Student: The target is Bbp31 protein from Burkholderiaceae: MNNIPQAYLHTPSELVVLLVRAGWSQEEIANETESTQATISRILHGMHKDPKYSLVVKLRNAVLKLEELVE

The starting antibody Fv, numbered sequentially along each chain, is: VH: QVQLVQSGAEVKKPGASVKVSCKASGYTSTYLPINWVRQAPGQGLEWMGWIRLADGVTNYAQKVQGRVTMTADTSTSTAYMDLRSLRSDDTAVYYCARLTGLSLETLSFTSSVWGQGTTVTVSS VL: DIVMTQTPLSLSVTPGQPASISCKSSQSLVDYGGTNLLYWYLQKPGQPPQLLIYEASNRASGVPDRFSGSGSGTDFTLKISRVEAEDVGIYYCMQMRDTPYTFGQGTKVEIK

Structure prediction before any mutation:
């Protein structure tokens, strides 16, 4: 049904792209997700196909912080 | 429902400073930046920078980076833009804006919200 | 800085006729996700700008279907299939690929 947030339907690369579009630096994303800038850069450029699930969960949660009223 | 309401018009002399406020009302994400854009009379739009209300992180256009300070008061959901050492060519309408907004349902940037503008006139 | 160049800078259009505005960027506006970060705004007289087209080709909510955007990379076009009186104003393209975010010079559209 419709109870799954859209963030859970996106790849790690897509989630990082959204955060970058929202003005987050790779270093900020790394800090938020308790990873490294190098790891975030590899995800962003499609060079990290197998990130740990714990990192994916933290990426999803970071995107959810961008919550905004939809008009 | 999201609105950005700015402070009123200012008349200043060269060398002075001006501080424009931009209050966000309705529900807003503090992790999406508030941008400042100005428009001189009869001219186009010029991006000045942005501030994130949640943590005060800023990004300034290089052309104004020695003279601008953007700040935020999270308790009132208000962004401020302080422009110093004013010159006559700083005469402009100053806008605060959420240039695009994120829809979490579609994960796309689909909307914008602009303040009404604040006219700043710098004359001797 | 990414330079945005609009042509023409001014249009005088007979009501009901089409209009077309070009926007060219000095660098590709495609981001890591393959999206063109190009936006079209209309500034009606006495108003702040309003978003018409996001991500090169998508109409913002409430924008009539006579407005369409196309293009990719460095070359983009806004088309108005049938210009109406309420379409008068200055049209800007804007990129959000890199800071500083930059606007084209604007295209003033008038009814003759």
């Amino acid at each position: 049904m419709n109870n799954i947030p859209q963030a859970y339907l996106h790849t790690p690369s897509e989630l990082v792209v959204l955060l970058v579009r929202a003005g987050w630096s790779q270093e900020e994303i790394a800090n938020e997700t308790e990873s490294t800038q190098a790891t975030i850069s590899r995800i962003l450029h499609g060079m990290h196909k197998d990130p740990k699930y714990s990192l994916v969960v933290k990426l999803r949660n970071a995107v959810l912080k961008l919550e905004e009223l939809v008009e | 429902q999201v609105q950005l309401v700015q402070s009123g018009a200012e008349v200043k002399k060269p060398g002075a400073s001006v501080k424009v406020s931009c209050k966000a009302s309705g529900y807003t994400s503090t992790y999406l930046p508030i941008n400042w854009v100005r428009q001189a009379p009869g001219q186009g739009l010029e991006w000045m920078g942005w501030i994130r209300l949640a943590d005060g992180v800023t990004n300034y256009a290089q052309k104004v980076q020695g003279r601008v300070t953007m700040t935020a008061d999270t308790s009132t959901s208000t962004a401020y833009m302080d422009l110093r050492s004013l010159r006559s060519d700083d005469t402009a309408v100053y806008y605060c804006a959420r240039l695009t907004g994120l829809s979490l349902e579609t994960l796309s940037f689909t909307s914008s919200v602009w303040g009404q503008g604040t006219t700043v006139t710098v004359s001797s | 800085d990414i330079v945005m160049t609009q042509t023409p800078l001014s249009l005088s259009v007979t009501p009901g006729q089409p209009a077309s505005i070009s926007c060219k960027s000095s660098q590709s506006l495609v981001d890591y996700g393959g999206t063109n970060l190009l936006y079209w705004y209309l500034q009606k007289p006495g108003q702040p700008p309003q978003l018409l087209i996001y991500e090169a080709s998508n109409r913002a909510s409430g924008v009539p279907d006579r407005f369409s955007g196309s293009g990719s990379g460095t070359d983009f076009t806004l088309k108005i299939s049938r210009v109406e009186a309420e379409d008068v104003g200055i049209y800007y393209c804007m990129q959000m690929r890199d800071t500083p975010y930059t606007f084209g010079q604007g295209t003033k559209v008038e009814i003759k």

Tutor: Every structure and outcome here is a computed prediction, not a measurement.

Student: What happens with phenylalanine in place of light Tyr32, which rests against target Leu44 and His45?

Tutor: The mutation is predicted to be neutral, so the starting design remains the parent. Phenylalanine meets the same residues, suggesting that the hydroxyl adds little here.

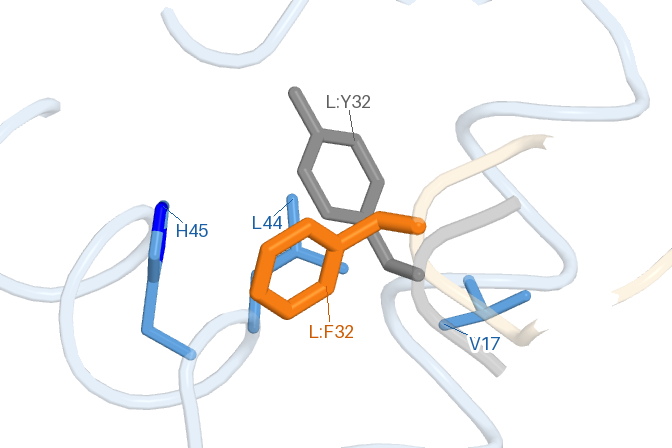
Phenylalanine (orange) in place of light Tyr32 (gray), with target Val17, Leu44 and His45 in blue. Dashes in these pictures mark polar contacts in a single prediction; the text follows the consensus of the predictions, so the two can differ.

Student: Heavy Arg52 forms a salt bridge with target Glu28 and hydrogen-bonds to the Gly23 backbone, while heavy Leu104 touches target Glu67. What about threonine in place of Arg52 and lysine in place of Leu104?

Tutor: That variant ranks far lower, and cannot be placed reliably on the target. Threonine is probably too short to replace arginine's polar contacts, but the lysine could also be responsible.

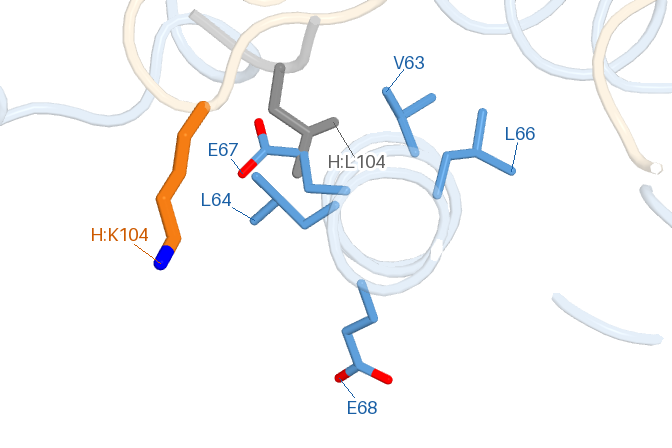
Lysine in place of heavy Leu104, with target Val63, Leu64 and Glu67.

Student: Suppose we have isoleucine in place of heavy Leu104, serine in place of heavy Glu105, which grazes target Gln6, and valine in place of light Thr35, which hydrogen-bonds to target Arg21?

Tutor: Together they are predicted to be neutral, and the parent stays. Isoleucine touches target Glu67 and Gln6, while serine remains peripheral. Valine lies against target Arg21 without the hydrogen bond, so that bond seems dispensable.

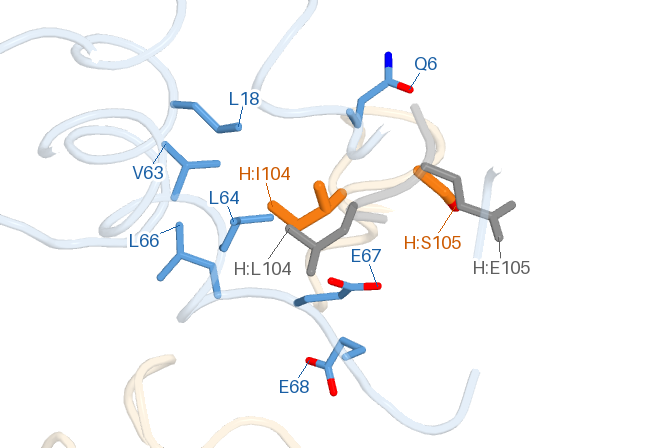
Isoleucine and serine in place of heavy Leu104 and Glu105, with target Gln6 and Glu67.

Student: Heavy Tyr31 contacts target Trp24 and Lys65, heavy Leu107 meets target Gln6, His10 and Leu18, and heavy Phe109 covers target Arg21 and Ala22. What if leucine, proline and valine take their respective places?

Tutor: The combination is predicted to be strongly deleterious, leaving no trustworthy model of the complex. Losing the aromatic rings may loosen the packing, and proline may distort heavy CDR3, but the effects cannot be separated.

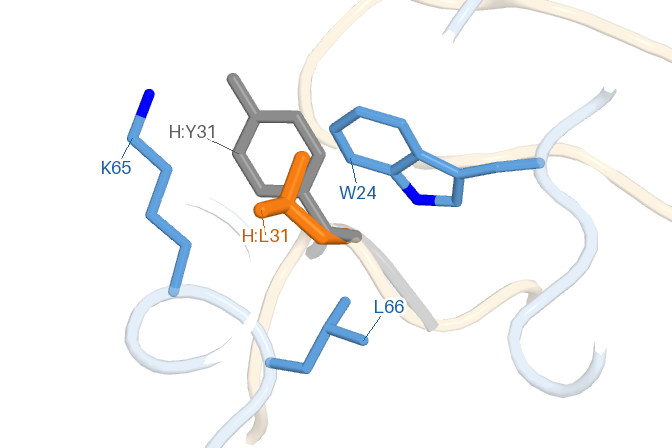
Leucine in place of heavy Tyr31, with target Trp24, Lys65 and Leu66.

Student: And serine in place of heavy Pro33, leucine in place of heavy Val57, and phenylalanine in place of light Leu37?

Tutor: In the parent, the proline skims target Ala22, the valine skims target Glu28, and the leucine leans on target Arg21. The variant ranks much lower. Its position on the target is uncertain, so contacts cannot explain why.

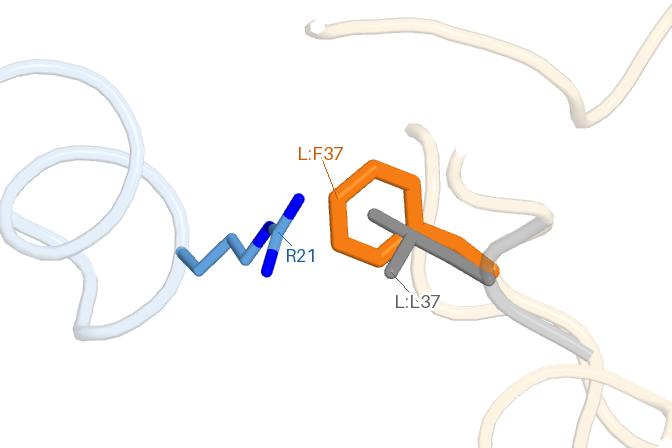
Phenylalanine in place of light Leu37 near target Arg21, with the variant laid onto the parent's pose.

Student: Light Asp31 forms a salt bridge with target Arg21. How does tyrosine fare in its place?

Tutor: It is predicted to be beneficial, and this variant becomes the parent. The ring lies against target Val17 and Arg21. That arginine leaves light Thr35, gaining a hydrogen bond with light Tyr39 and a salt bridge with light Glu55. The likely advantage is covering nonpolar helix surface while other residues satisfy the charge.

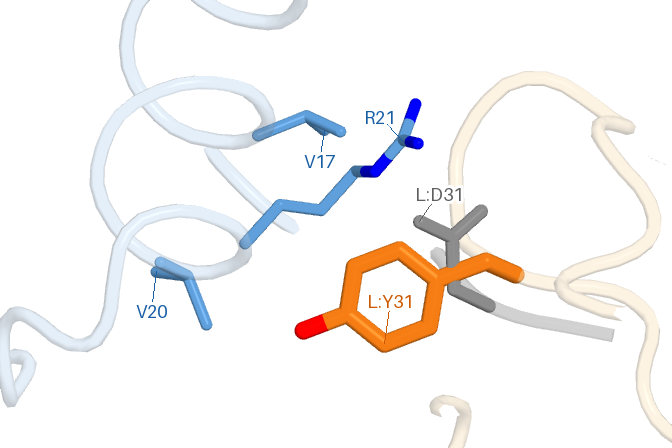
Tyrosine in place of light Asp31, with target Val17, Val20 and Arg21.

Student: What about glutamine in place of heavy Tyr31, with asparagine in place of both heavy Leu104 and Leu107?

Tutor: The old residues have the contacts described earlier, with Leu107 also reaching target Ala7. This variant ranks lower. Glutamine keeps target Lys65 but loses Trp24. Heavy Asn104 hydrogen-bonds to the target Gln6 backbone, and heavy Asn107 bonds to target His10 but loses Ala7 and Leu18. The new bonds apparently do not repay the lost hydrophobic contact.

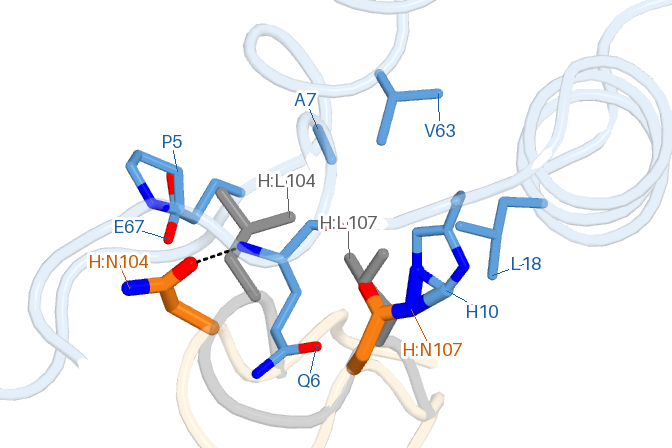
Asparagines in place of heavy Leu104 and Leu107, with target Gln6, His10 and Leu18.

Student: Consider serine in place of heavy Thr28, alanine in place of heavy Pro33, and valine in place of heavy Phe109.

Tutor: The threonine brushes target Glu68 and Leu69, the proline sits against target Ala22, and the phenylalanine spans target Leu18, Arg21 and Ala22. Replacing them is predicted to be deleterious. Alanine makes no lasting contact and valine only grazes Arg21, so the smaller side chains probably leave this helix poorly covered.

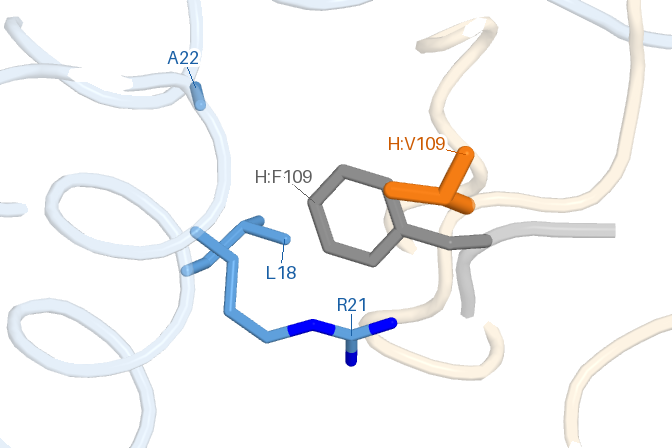
Valine in place of heavy Phe109, with target Leu18, Arg21 and Ala22.

Student: Heavy Leu99 has no consistent target partner, and heavy Glu105 hardly reaches target Gln6. What comes of aspartate in place of Leu99 and histidine in place of Glu105?

Tutor: The variant ranks higher, and both mutations are carried forward. Histidine rests on target Tyr8, and the backbones of heavy His105 and Leu104 hydrogen-bond to target His10. Aspartate only brushes target Glu68, though neighboring heavy Thr100 now bonds to it. The loop may be seated better, through either mutation or both.

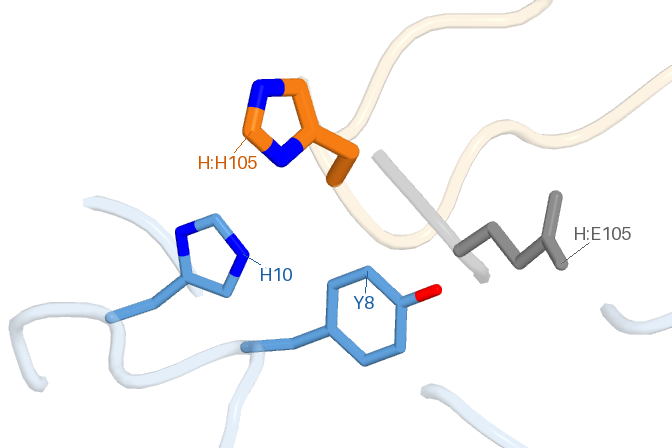
Histidine in place of heavy Glu105 near target Tyr8 and His10, with the old binder laid onto the new pose.

Student: Heavy Asp55 sits close to target Glu28, another negative charge. What does asparagine do in its place?

Tutor: It is predicted to be neutral and is not kept. Asparagine hydrogen-bonds to Glu28, but perhaps water already screens the repulsion, leaving little to gain.

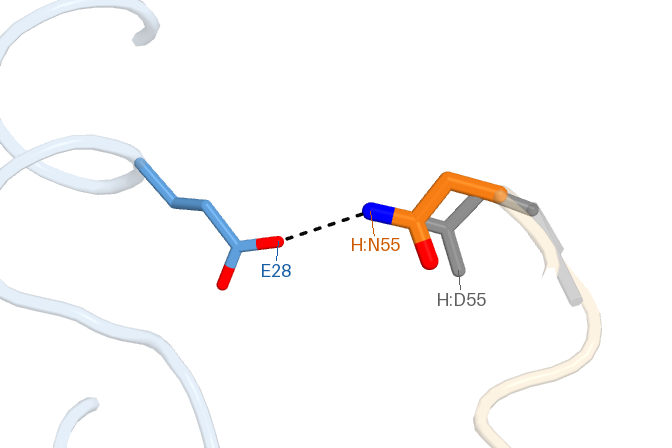
Asparagine in place of heavy Asp55, with target Glu28.

Student: How about serine in place of light Tyr32, which now touches target Val17, Leu44 and His45?

Tutor: That ranks lower. Serine touches Leu44 and hydrogen-bonds to its backbone, but loses Val17 and His45. Since phenylalanine is tolerated in the starting design, the ring seems to be what matters.

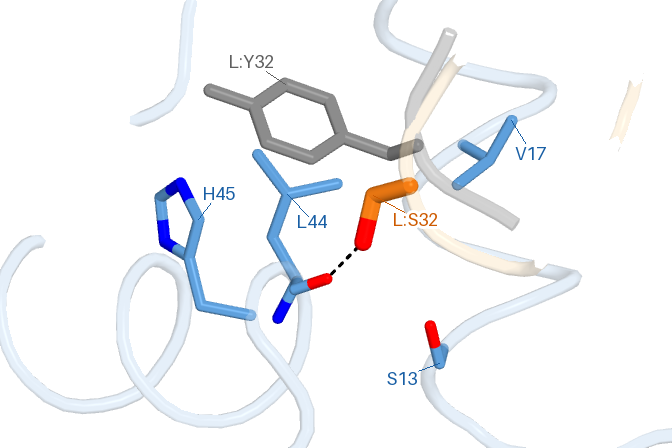
Serine in place of light Tyr32, with target Val17, Leu44 and His45.

Student: What of isoleucine in place of heavy Tyr27, arginine in place of heavy Thr100, and tryptophan in place of light Leu37?

Tutor: The tyrosine lies along target Leu69, Val70 and Glu71, the threonine bonds to target Glu68, and the leucine meets target Arg21. The set is predicted to be beneficial and gives the new parent. Isoleucine keeps only Leu69, and the new arginine scarcely reaches Glu68. Tryptophan spreads across target Val17, Val20 and Arg21, while heavy Asp99 gains a salt bridge with Arg21. Broader helix coverage is a plausible reason, though this variant does not isolate it.

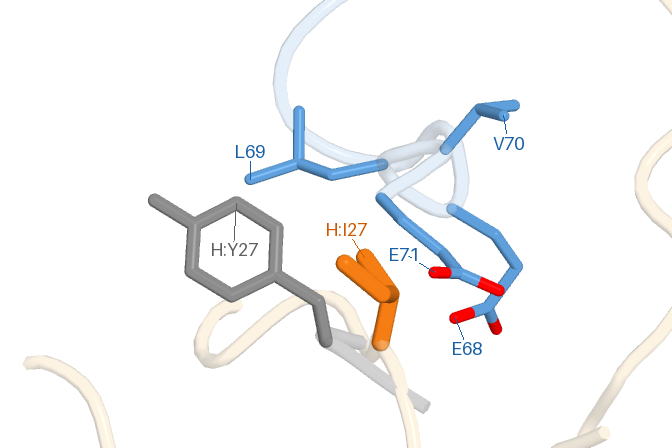
Isoleucine in place of heavy Tyr27, with target Leu69, Val70 and Glu71.

Student: Then what happens with leucine back in place of light Trp37, and nothing else changed?

Tutor: The reversal ranks lower, so tryptophan stays. Leucine reaches target Arg21 but neither valine, and the salt bridge from heavy Asp99 disappears. This supports a contribution from tryptophan itself, probably through covering the valines and helping to position Arg21.

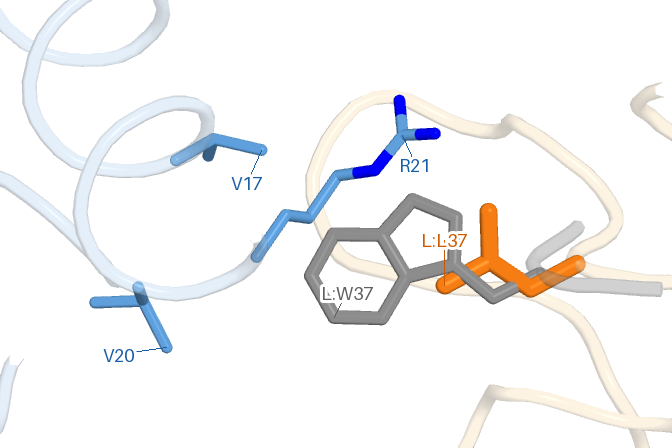
Leucine in place of light Trp37, with target Val17, Val20 and Arg21.

Student: Heavy Trp50 lies against target Gly23. What about tyrosine in its place?

Tutor: It is predicted to be deleterious. Tyrosine trades that packing for a hydrogen bond to the Gly23 backbone. Glycine has no side chain to shield its backbone, which may suit a broad, flat ring better.

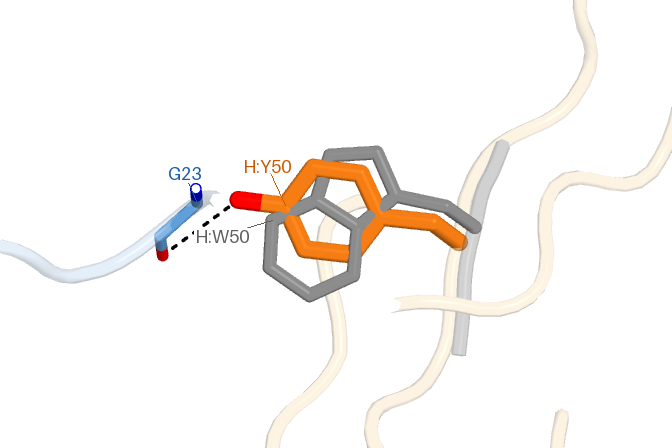
Tyrosine in place of heavy Trp50, with target Gly23.

Student: And asparagine in place of heavy Asp99, with proline in place of heavy Leu104?

Tutor: The aspartate pairs with target Arg21, while the leucine touches target Gln6 and bonds through its backbone to His10. This variant ranks far lower. Proline keeps that bond and meets target Ala7 and Glu67, but asparagine has no stable target contact. The lost salt bridge is a likely cause, although proline may also strain the loop.

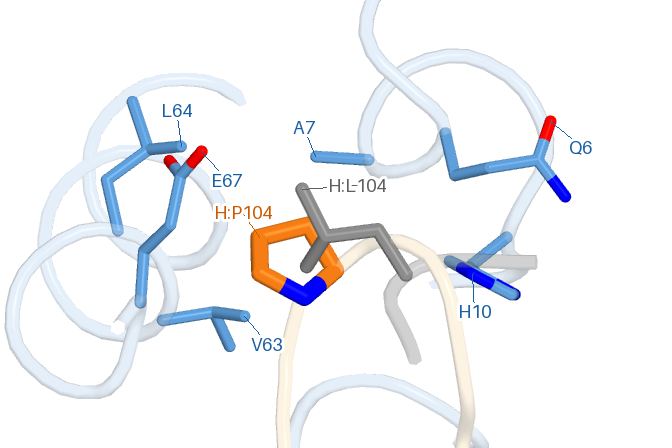
Proline in place of heavy Leu104, with target Gln6, Ala7, His10 and Glu67.

Student: Light Tyr39 hydrogen-bonds to target Arg21. What does lysine do in its place?

Tutor: The mutation is predicted to be deleterious. Lysine finds no steady target partner, and Arg21 loses heavy Asp99 and light Met96, pairing with light Glu55 instead. An added positive charge probably disturbs the site that holds the arginine.

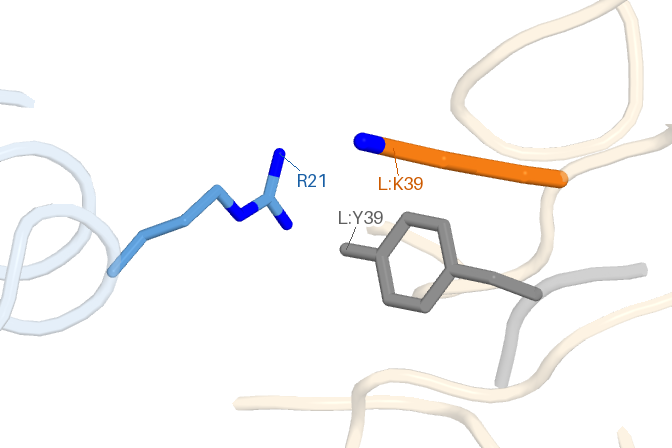
Lysine in place of light Tyr39, with target Arg21.

Student: Which design is best overall?

Tutor: The one carrying heavy Ile27, Asp99, Arg100 and His105, with light Tyr31 and Trp37. It ranks far higher than the start, and its interface is confidently predicted: VH: QVQLVQSGAEVKKPGASVKVSCKASGITSTYLPINWVRQAPGQGLEWMGWIRLADGVTNYAQKVQGRVTMTADTSTSTAYMDLRSLRSDDTAVYYCARDRGLSLHTLSFTSSVWGQGTTVTVSS VL: DIVMTQTPLSLSVTPGQPASISCKSSQSLVYYGGTNWLYWYLQKPGQPPQLLIYEASNRASGVPDRFSGSGSGTDFTLKISRVEAEDVGIYYCMQMRDTPYTFGQGTKVEIK

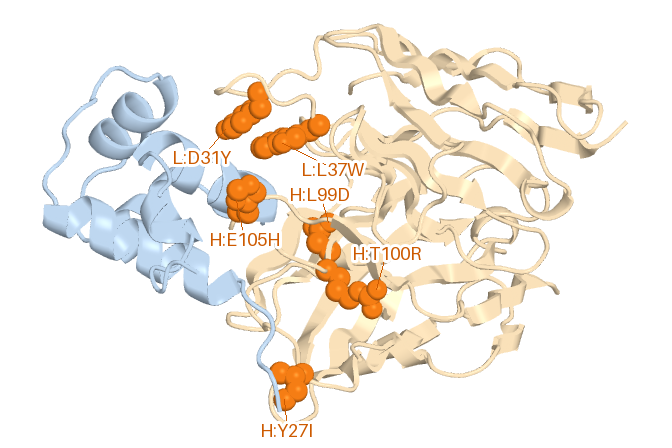
The whole final complex, with the target pale blue, the binder pale orange and side chains that differ from the start as orange spheres.

Student: So what does this target want from a binder?

Tutor: The predictions favor aromatic side chains over the target helix from Val17 to Ala22, supplied by light Tyr31, light Trp37 and probably heavy Phe109. They favor giving target Arg21 a hydrogen-bond partner at light Tyr39 and, apparently, a negative charge at heavy Asp99. They also prefer a ring at light position 32 against target Leu44 and His45, and heavy Trp50 against target Gly23.

Less certainly, because these positions change only in combinations, they favor keeping heavy Arg52 by target Glu28, heavy Tyr31 by target Lys65, heavy Leu107 on target Leu18, and heavy CDR3 backbone bonds to target His10. They disfavor a positive charge at light position 39, smaller side chains at the central aromatic positions, and giving up broad packing for an isolated hydrogen bond.